A glutamate on a helix of the target, a DUF7674 domain-containing protein from Sphingobacterium, sits ringed by the light-chain side chains of a designed antibody Fv. All structures here are computed, and every effect on binding is a judgment drawn from a prediction model's scoring of the interface, not a measurement.

Target: MKNKDLFIADLIRIFPNLEEEILDEDYSFSITLQMGSLKRYIQKAIDDDNSDLFDAVVAFLNENLPLVDKKVQNTIFISFLEKLDFSGTPKFKQKLVGTLRRAHGYWKLHDRKKIPG

Starting design: VH: EVQLLESGGGLVQPGGSLRLSCAASGFTLSTFNMSWVRQAPGKGLEWVSSINVFIDSTYYADSVKGRFTISRDNSKNTLYLQMNSLRAEDTAVYYCARNPGYSLDKEIGTPVWGQGTTVTVSS VL: QAVLTQPASLSASPGASASLTCTLRSGILGSRKSIYWYQQKPGSPPQYLLRYLSDSYKQQGSGVPSRFSGSKDASANAGILLISGLQSEDEADYYCMIRRSKRRVFGGGTKLTVL

Folding the sequences together gives this model.
């Protein structure tokens, strides 16, 4: 199982643009705040129709969500995935939901219904 | 491949203005944070300005704040540095730099530097 | 008081090791800063070598030999660039950099001479 620190380390190794905010002293002890940073980064990709960056994030989640402990999983869902706004890009929502369903077959369907758009 | 090409340097009188350009190729400028870094003759590296493209914020060193403006034109894949009220102390080679970020290559995108453009402020 | 302090020069023999330090100002926790290292040869732009936050978060630059490595000395509040098996081509200026308060701060640089 990956704890918060290992998950964050892998995240910023792949997405170095996040490093400055995520490693700031005001963020580094709170996975909730760090997921807020990830949300803003990916929301920009959604808003800009940047499928390459979005697909990279989906691939990262697909690989890592099964490996993290339950507390980290819940925070990723509540503070990041549920906060994304797909109203301008419904194709990205379908890609995210379809991919995470295949990777996490036990993930409750109604939790995914809370993702906007 | 990934390249940055600076232009617009030259000789200018104190109080004058120049606009530097940085043409990016091999990547989409709007997906990476970018910086300008300068180096005075015989001196070390000094950060000048950065743009965070994800929150649309710009940042400046205290020595240039109020005089320099970083901007970009995504349709031309080009970064700019507008330099006003130039001083002798602004004499330097100006480098355009791509900050680390995600790349389609298997490797995490590493910093990339241009070759630099020379600004000389002299009366 | 400088944010990052590097010794101005360092000399070492071919085949030896050089340990280049980058000391952070008191009040900045070096343990929480990713330290970037750049090499610059005369007449050339800087080149990225590596970054180091911890053993679990570090990155070697593309094509940078493994004899270049990063580490930290927590008691000295310093980053370290280790260059082992020194070669004449390693003679260059070396800069460290950190991100702080949305700024990027460079050290003054170390001129490494390989004698």
């Amino acid at each position: 199982m990956k704890n918060k620190d290992l998950f964050i380390a892998d995240l910023i190794r792949i997405f170095p643009n996040l490093e400055e905010e995520i490693l700031d002293e005001d963020y580094s002890f709170s996975i909730t705040l760090q997921m807020g940073s990830l949300k803003r980064y990916i929301q920009k990709a959604i808003d800009d129709d940047n499928s390459d960056l979005f697909d990279a994030v989906v691939a990262f989640l697909n690989e890592n969500l099964p490996l993290v402990d339950k507390k980290v999983q819940n925070t990723i869902f509540i503070s990041f995935l549920e906060k994304l706004d797909f109203s301008g890009t419904p194709k990205f929502k379908q890609k995210l939901v379809g991919t995470l369903r295949r990777a996490h077959g036990y993930w409750k369907l109604h939790d995914r219904k809370k993702i906007p758009g | 491949e990934v390249q940055l090409l600076e232009s617009g340097g030259g000789l200018v009188q104190p109080g004058g203005s120049l606009r530097l350009s940085c043409a990016a190729s091999g990547f989409t400028l709007s997906t990476f944070n970018m910086s300008w870094v300068r180096q005075a003759p015989g001196k070390g590296l000094e950060w000048v300005s950065s743009i965070n493209v994800f929150i649309d914020s710009t940042y400046y060193a205290d020595s240039v704040k109020g005089r320099f403006t970083i901007s970009r034109d995504n349709s031309k894949n080009t970064l700019y540095l507008q330099m006003n009220s130039l001083r002798a102390e602004d004499t330097a080679v100006y480098y355009c730099a791509r900050n680390p970020g995600y790349s389609l290559d298997k490797e995490i995108g590493t910093p990339v530097w241009g070759q630099g453009t020379t600004v000389t402020v002299s009366s | 008081q400088a944010v990052l302090t590097q010794p101005a020069s360092l000399s070492a023999s071919p085949g030896a090791s050089a340990s280049l330090t980058c000391t952070l100002r008191s009040g900045i926790l070096g343990s929480r800063k990713s330290i970037y290292w750049y090499q610059q040869k005369p007449g050339s732009p800087p080149q990225y070598l590596l970054r180091y936050l911890s053993d679990s978060y570090k990155q070697q630059g593309s094509g940078v030999p493994s004899r270049f490595s990063g580490s930290k000395d927590a008691s000295a509040n310093a980053g370290i660039l280790l260059i082992s098996g020194l070669q004449s081509e390693d003679e260059a200026d070396y800069y460290c950099m950190i991100r702080r308060s949305k700024r990027r701060v460079f050290g003054g640089g170390t001129k490494l001479t390989v004698l």

Antibody residues are marked HC (heavy chain) or LC (light chain) and numbered sequentially along each chain; unmarked residues are the target's. The glutamate, E19, initially meets LC S34, LC Y36, LC R51 and LC Y57. Each step edits the parent, the best design so far.

## Step 1

Problem: What do HC N33S, HC D56T and HC I108V, one in each heavy-chain CDR, do together?

Solution: Computed binding goes down sharply. In the parent, HC N33 grazes N17, HC D56 grazes K44 and HC I108 has no stable partner. The variant cannot be placed reliably, which such faint contacts do not explain.

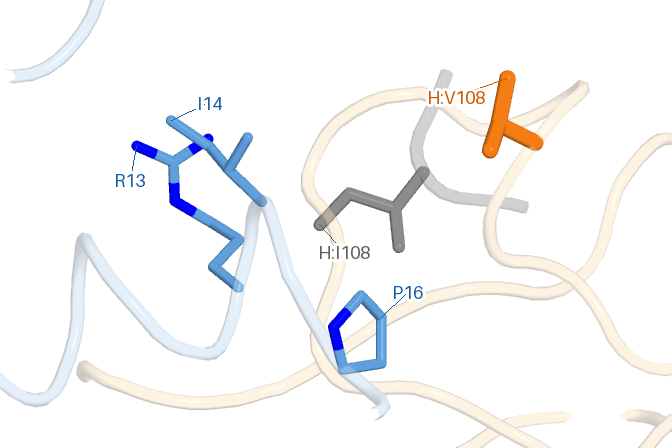
HC I108V, overlaid on the parent's pose near R13, I14 and P16, with the old side chain gray, the new one orange and target residues blue. Here and below, any dashes link polar atoms that lie close in one sampled model; only those that persist from model to model count as bonds in the text.

## Step 2

Problem: How do LC S34N, LC Y57N and LC R103S, spanning the light-chain CDRs, fare?

Solution: They bring a large predicted loss, with no dependable pose. LC S34 and LC Y57 hydrogen-bond to E19 in the parent, and the tyrosine also lies against A9, I12 and R13, while LC R103 lacks a lasting contact. Asparagine may be too short to replace that ring, but no edit is isolated.

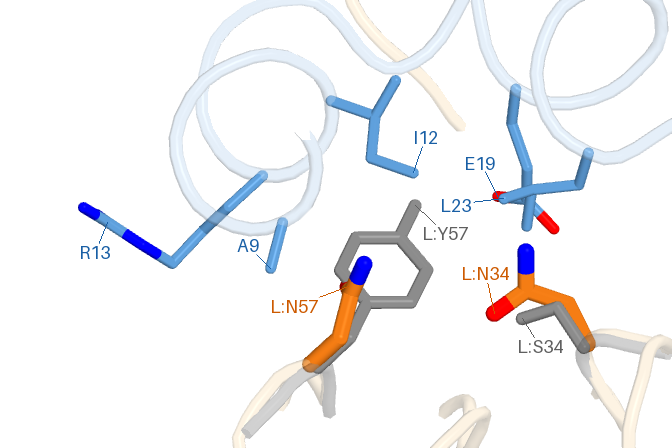
LC Y57N and LC S34N, overlaid on the parent's pose beside I12, R13 and E19.

## Step 3

Problem: What follows from HC L104K in CDR-H3?

Solution: The edit is predicted to be beneficial and is carried forward. Leucine only rests against D52; lysine keeps that contact and adds a salt bridge, probably a better match for a carboxylate. Elsewhere, LC R32 meets F29, and HC K106 nears the like-charged R13.

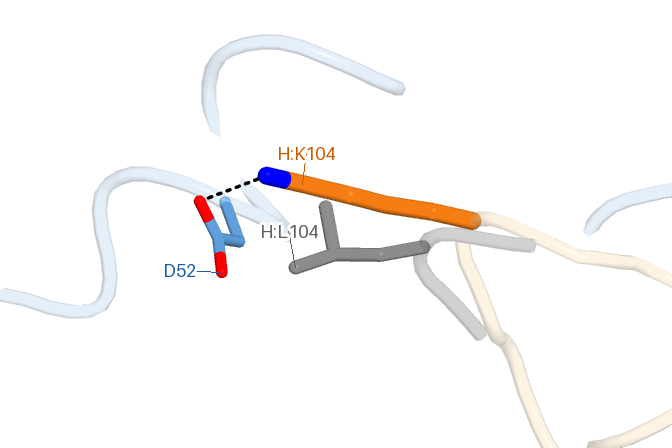
HC L104K beside D52.

## Step 4

Problem: HC F54E puts an acid in CDR-H2. What happens?

Solution: The variant is predicted to bind worse. Phenylalanine lies against N17, Y41 and K44, whereas glutamate keeps only Y41 and approaches E21. Lost packing and charge repulsion are plausible causes.

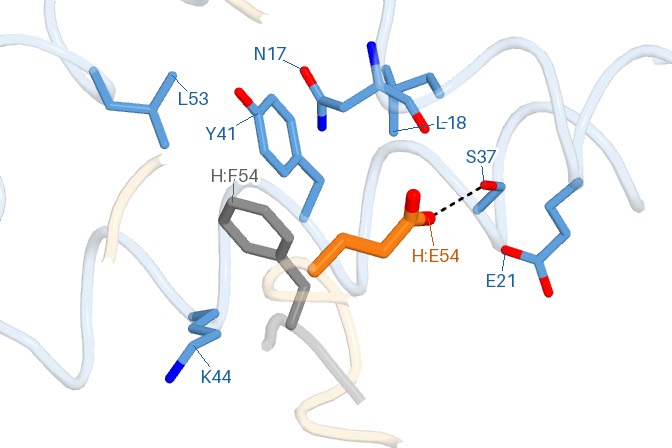
HC F54E among N17, E21, Y41 and K44.

## Step 5

Problem: What is the combined effect of HC I55S, HC Y102A and LC S34T?

Solution: The result is far inferior by the score, and its placement is uncertain. In the parent, HC Y102 of CDR-H3 nestles among I14, F15, L53 and A56, HC I55 brushes R40, and LC S34 bonds to E19. Removing the ring probably empties a hydrophobic patch, though the other edits may contribute.

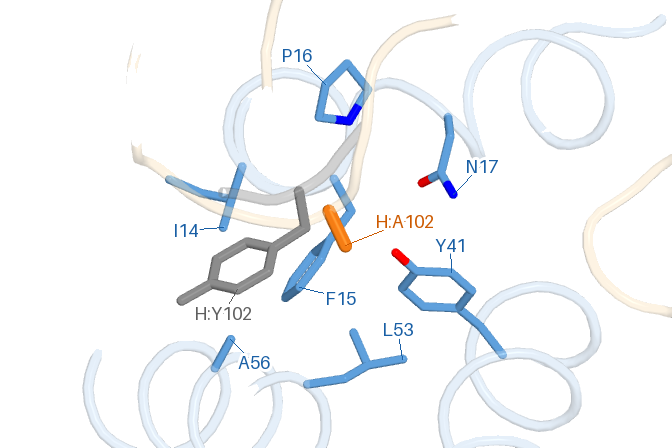
HC Y102A with I14, F15, L53 and A56.

## Step 6

Problem: How does HC K104Y, in CDR-H3, compare with the parent?

Solution: It is predicted to be strongly deleterious, and no reliable pose emerges. Tyrosine cannot form lysine's salt bridge to D52. Since uncharged leucine is tolerated here, the ring's bulk may also matter.

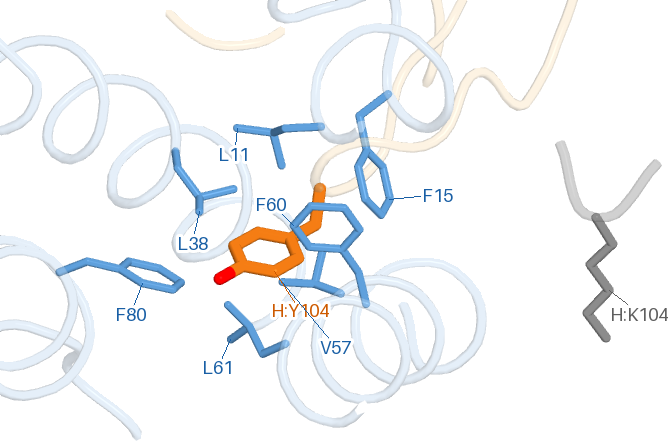
HC K104Y, overlaid on the parent's pose, with F15, V57 and F60.

## Step 7

Problem: HC N33Q lengthens a CDR-H1 side chain by one carbon. What results?

Solution: A large predicted loss follows. Asparagine skims N17, and glutamine skims both N17 and E20. Packing of HC F54 with K44 and of LC R32 with F29 disappears, but the contacts hardly explain so steep a drop.

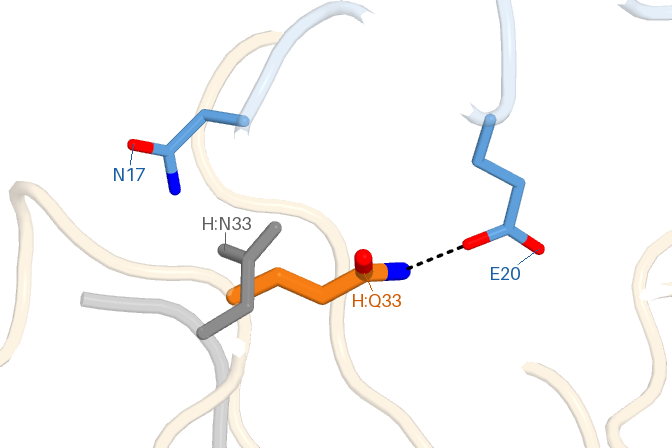
HC N33Q near N17 and E20.

## Step 8

Problem: What does LC R103K do in CDR-L3?

Solution: It is predicted to be neutral, so the parent stays. Arginine only brushes E20, and lysine finds no steady partner, suggesting a peripheral position. Neighboring LC K102 gains a salt bridge to D24, while LC R32 leaves F29.

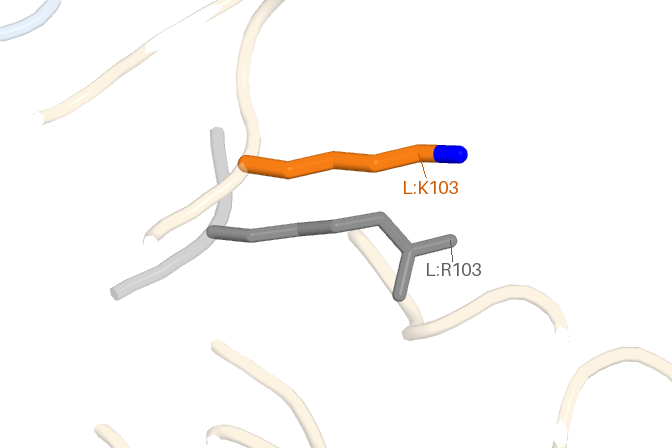
LC R103K, with no target residue close enough to draw.

## Step 9

Problem: How does LC S34V in CDR-L1 affect the design?

Solution: Computed binding goes up, and valine joins the parent. Serine's hydrogen bond to E19 gives way to packing against it. Because E19 has other polar partners, a snug fit may be worth more than another bond. LC R99 also settles against E19, and LC S56 gains a backbone hydrogen bond to R13.

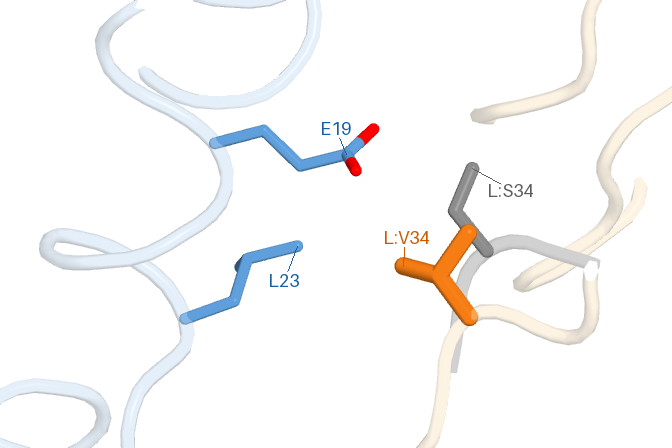
LC S34V beside E19 and L23.

## Step 10

Problem: What comes of combining HC G101S, LC Y57W and LC K102V?

Solution: The variant is predicted to bind far worse and has no trustworthy pose. In the parent, HC G101 grazes P16 and N17, LC K102 grazes D24, and LC Y57 covers I12 and R13 while bonding to E19. Tryptophan lacks tyrosine's hydroxyl, and replacing glycine may strain CDR-H3, but these effects cannot be separated.

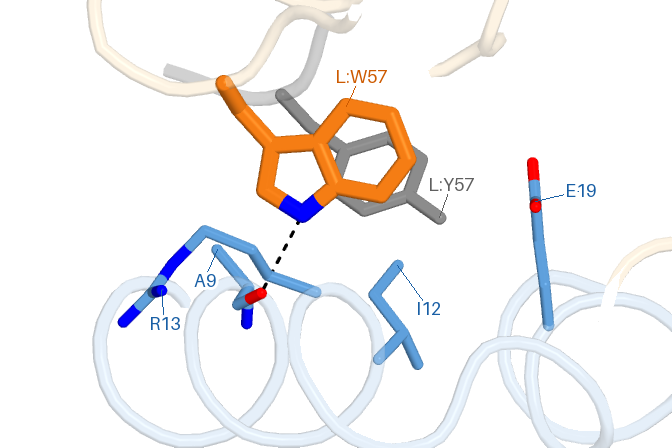
LC Y57W with A9, I12, R13 and E19.

## Step 11

Problem: What is the effect of HC P100F in CDR-H3?

Solution: Computed binding falls steeply. Both residues sit against P16, and phenylalanine even adds a backbone hydrogen bond to N17, although LC R99 loses its packing with E19. The contacts explain little; proline's rigidity may help shape the loop.

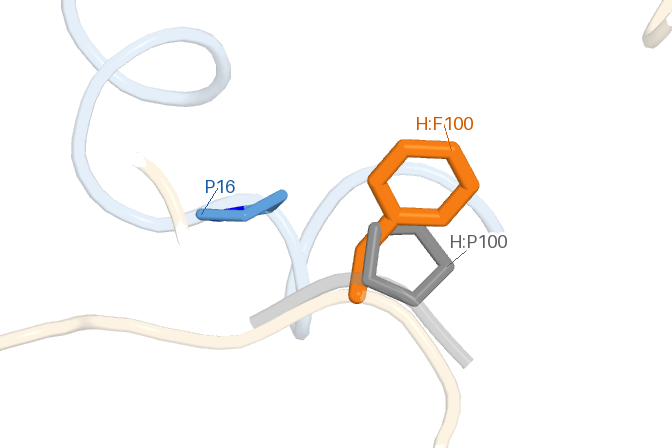
HC P100F beside P16.

## Step 12

Problem: How does the shorter acid of HC F54D fare in CDR-H2?

Solution: It is inferior by the score. Aspartate gives up the ring's contacts with N17, Y41 and K44 and lies near E21. As with glutamate, negative charge seems ill suited to this spot.

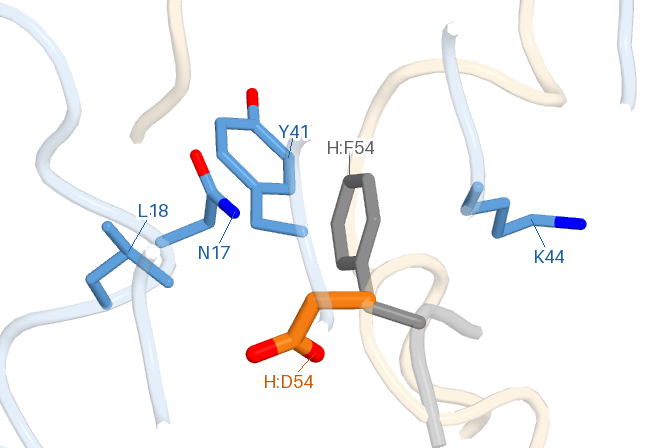
HC F54D with N17, L18, Y41 and K44.

## Step 13

Problem: What happens with HC F54Y, LC R32T and LC R99W together?

Solution: They yield a predicted gain, and all three are kept. Tyrosine retains Y41 and K44, trades N17 for L18 and R40, and hydrogen-bonds to E21. In CDR-L3, tryptophan keeps arginine's packing with E20 but loses its contact and salt bridge with E19. Neither residue at LC 32 holds a steady contact. A hydroxyl donor plausibly suits E21, but the credit belongs to the set.

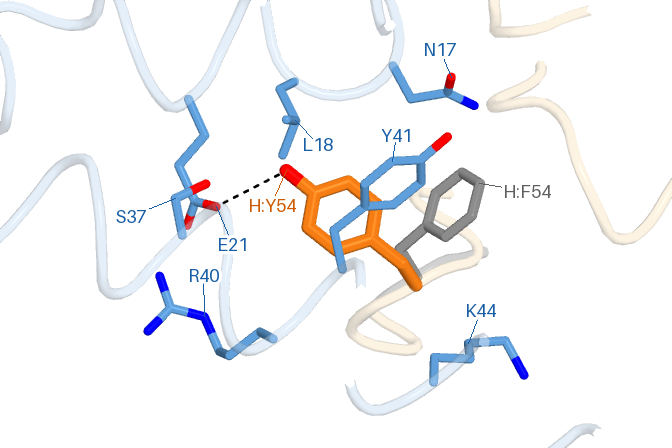
HC F54Y among L18, E21, R40, Y41 and K44.

## Step 14

Problem: HC P100R adds a charge to CDR-H3. What follows?

Solution: The edit is predicted to be highly deleterious. Arginine, like proline, touches P16, yet packing is lost between HC Y102 and I14, LC Y36 and E19, and LC Y57 and R13. This again suggests that proline helps position the surrounding interface.

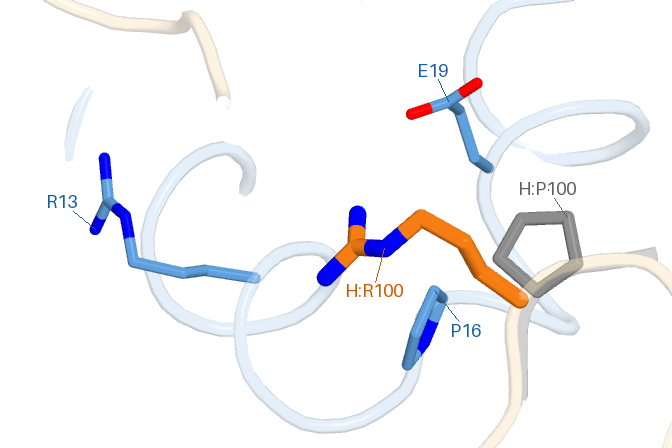
HC P100R with R13, P16 and E19.

## Step 15

Problem: How do HC Y54F, LC V34K and LC Y36R compare with the parent?

Solution: Predicted binding is much worse, with no credible placement. Phenylalanine lacks the hydroxyl that bonds to E21, while the CDR-L1 edits replace valine's packing and tyrosine's packing and hydrogen bond at E19. Two long cations may crowd that glutamate despite their complementary charge, though none of these edits is tested alone.

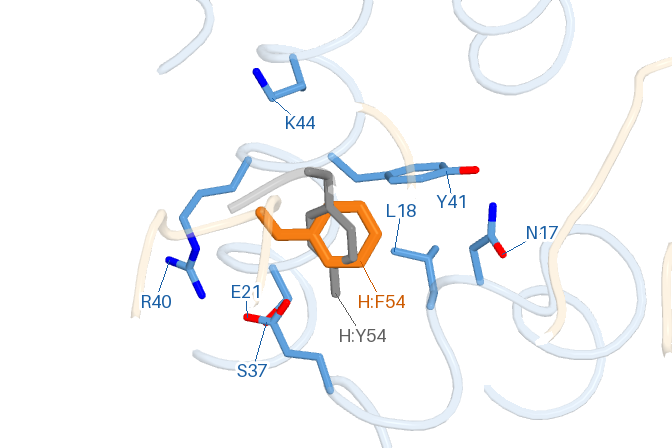
HC Y54F with E21, R40, Y41 and K44.

## What the target wants

The best design comes from step 13 and is predicted to bind far better than the start. It carries HC F54Y, HC L104K, LC R32T, LC S34V and LC R99W, and its interface is modelled with confidence.

Final design: VH: EVQLLESGGGLVQPGGSLRLSCAASGFTLSTFNMSWVRQAPGKGLEWVSSINVYIDSTYYADSVKGRFTISRDNSKNTLYLQMNSLRAEDTAVYYCARNPGYSKDKEIGTPVWGQGTTVTVSS VL: QAVLTQPASLSASPGASASLTCTLRSGILGSTKVIYWYQQKPGSPPQYLLRYLSDSYKQQGSGVPSRFSGSKDASANAGILLISGLQSEDEADYYCMIWRSKRRVFGGGTKLTVL

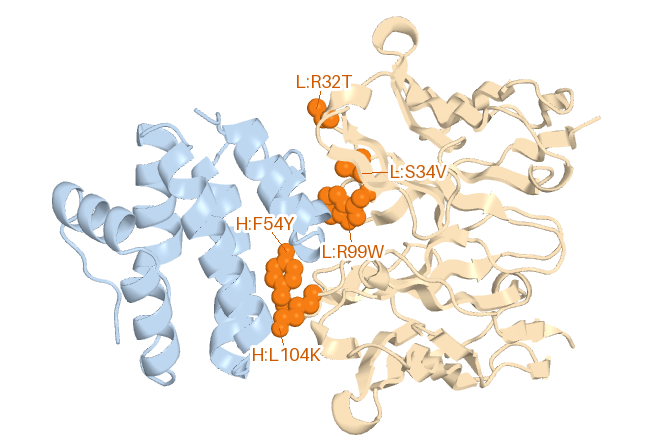
The final complex, with the target pale blue, the binder pale orange and side chains that differ from the start as orange spheres.

The predictions favor surrounding E19 with a compact nonpolar residue at LC 34, hydrogen-bonding tyrosines at LC 36 and LC 57, and a salt bridge from LC R51. On the heavy chain, they favor lysine at HC 104 facing D52, proline at HC 100 against P16, asparagine at HC 33 beside N17, and aromatic rings at HC 54, near Y41 and E21, and HC 102, over F15 and L53. Support for the individual tyrosines rests on contacts and grouped edits, and for LC R51 on contacts alone.

The predictions disfavor acids at HC 54, tyrosine at HC 104, bulky replacements for HC P100, and even the small extension to glutamine at HC 33.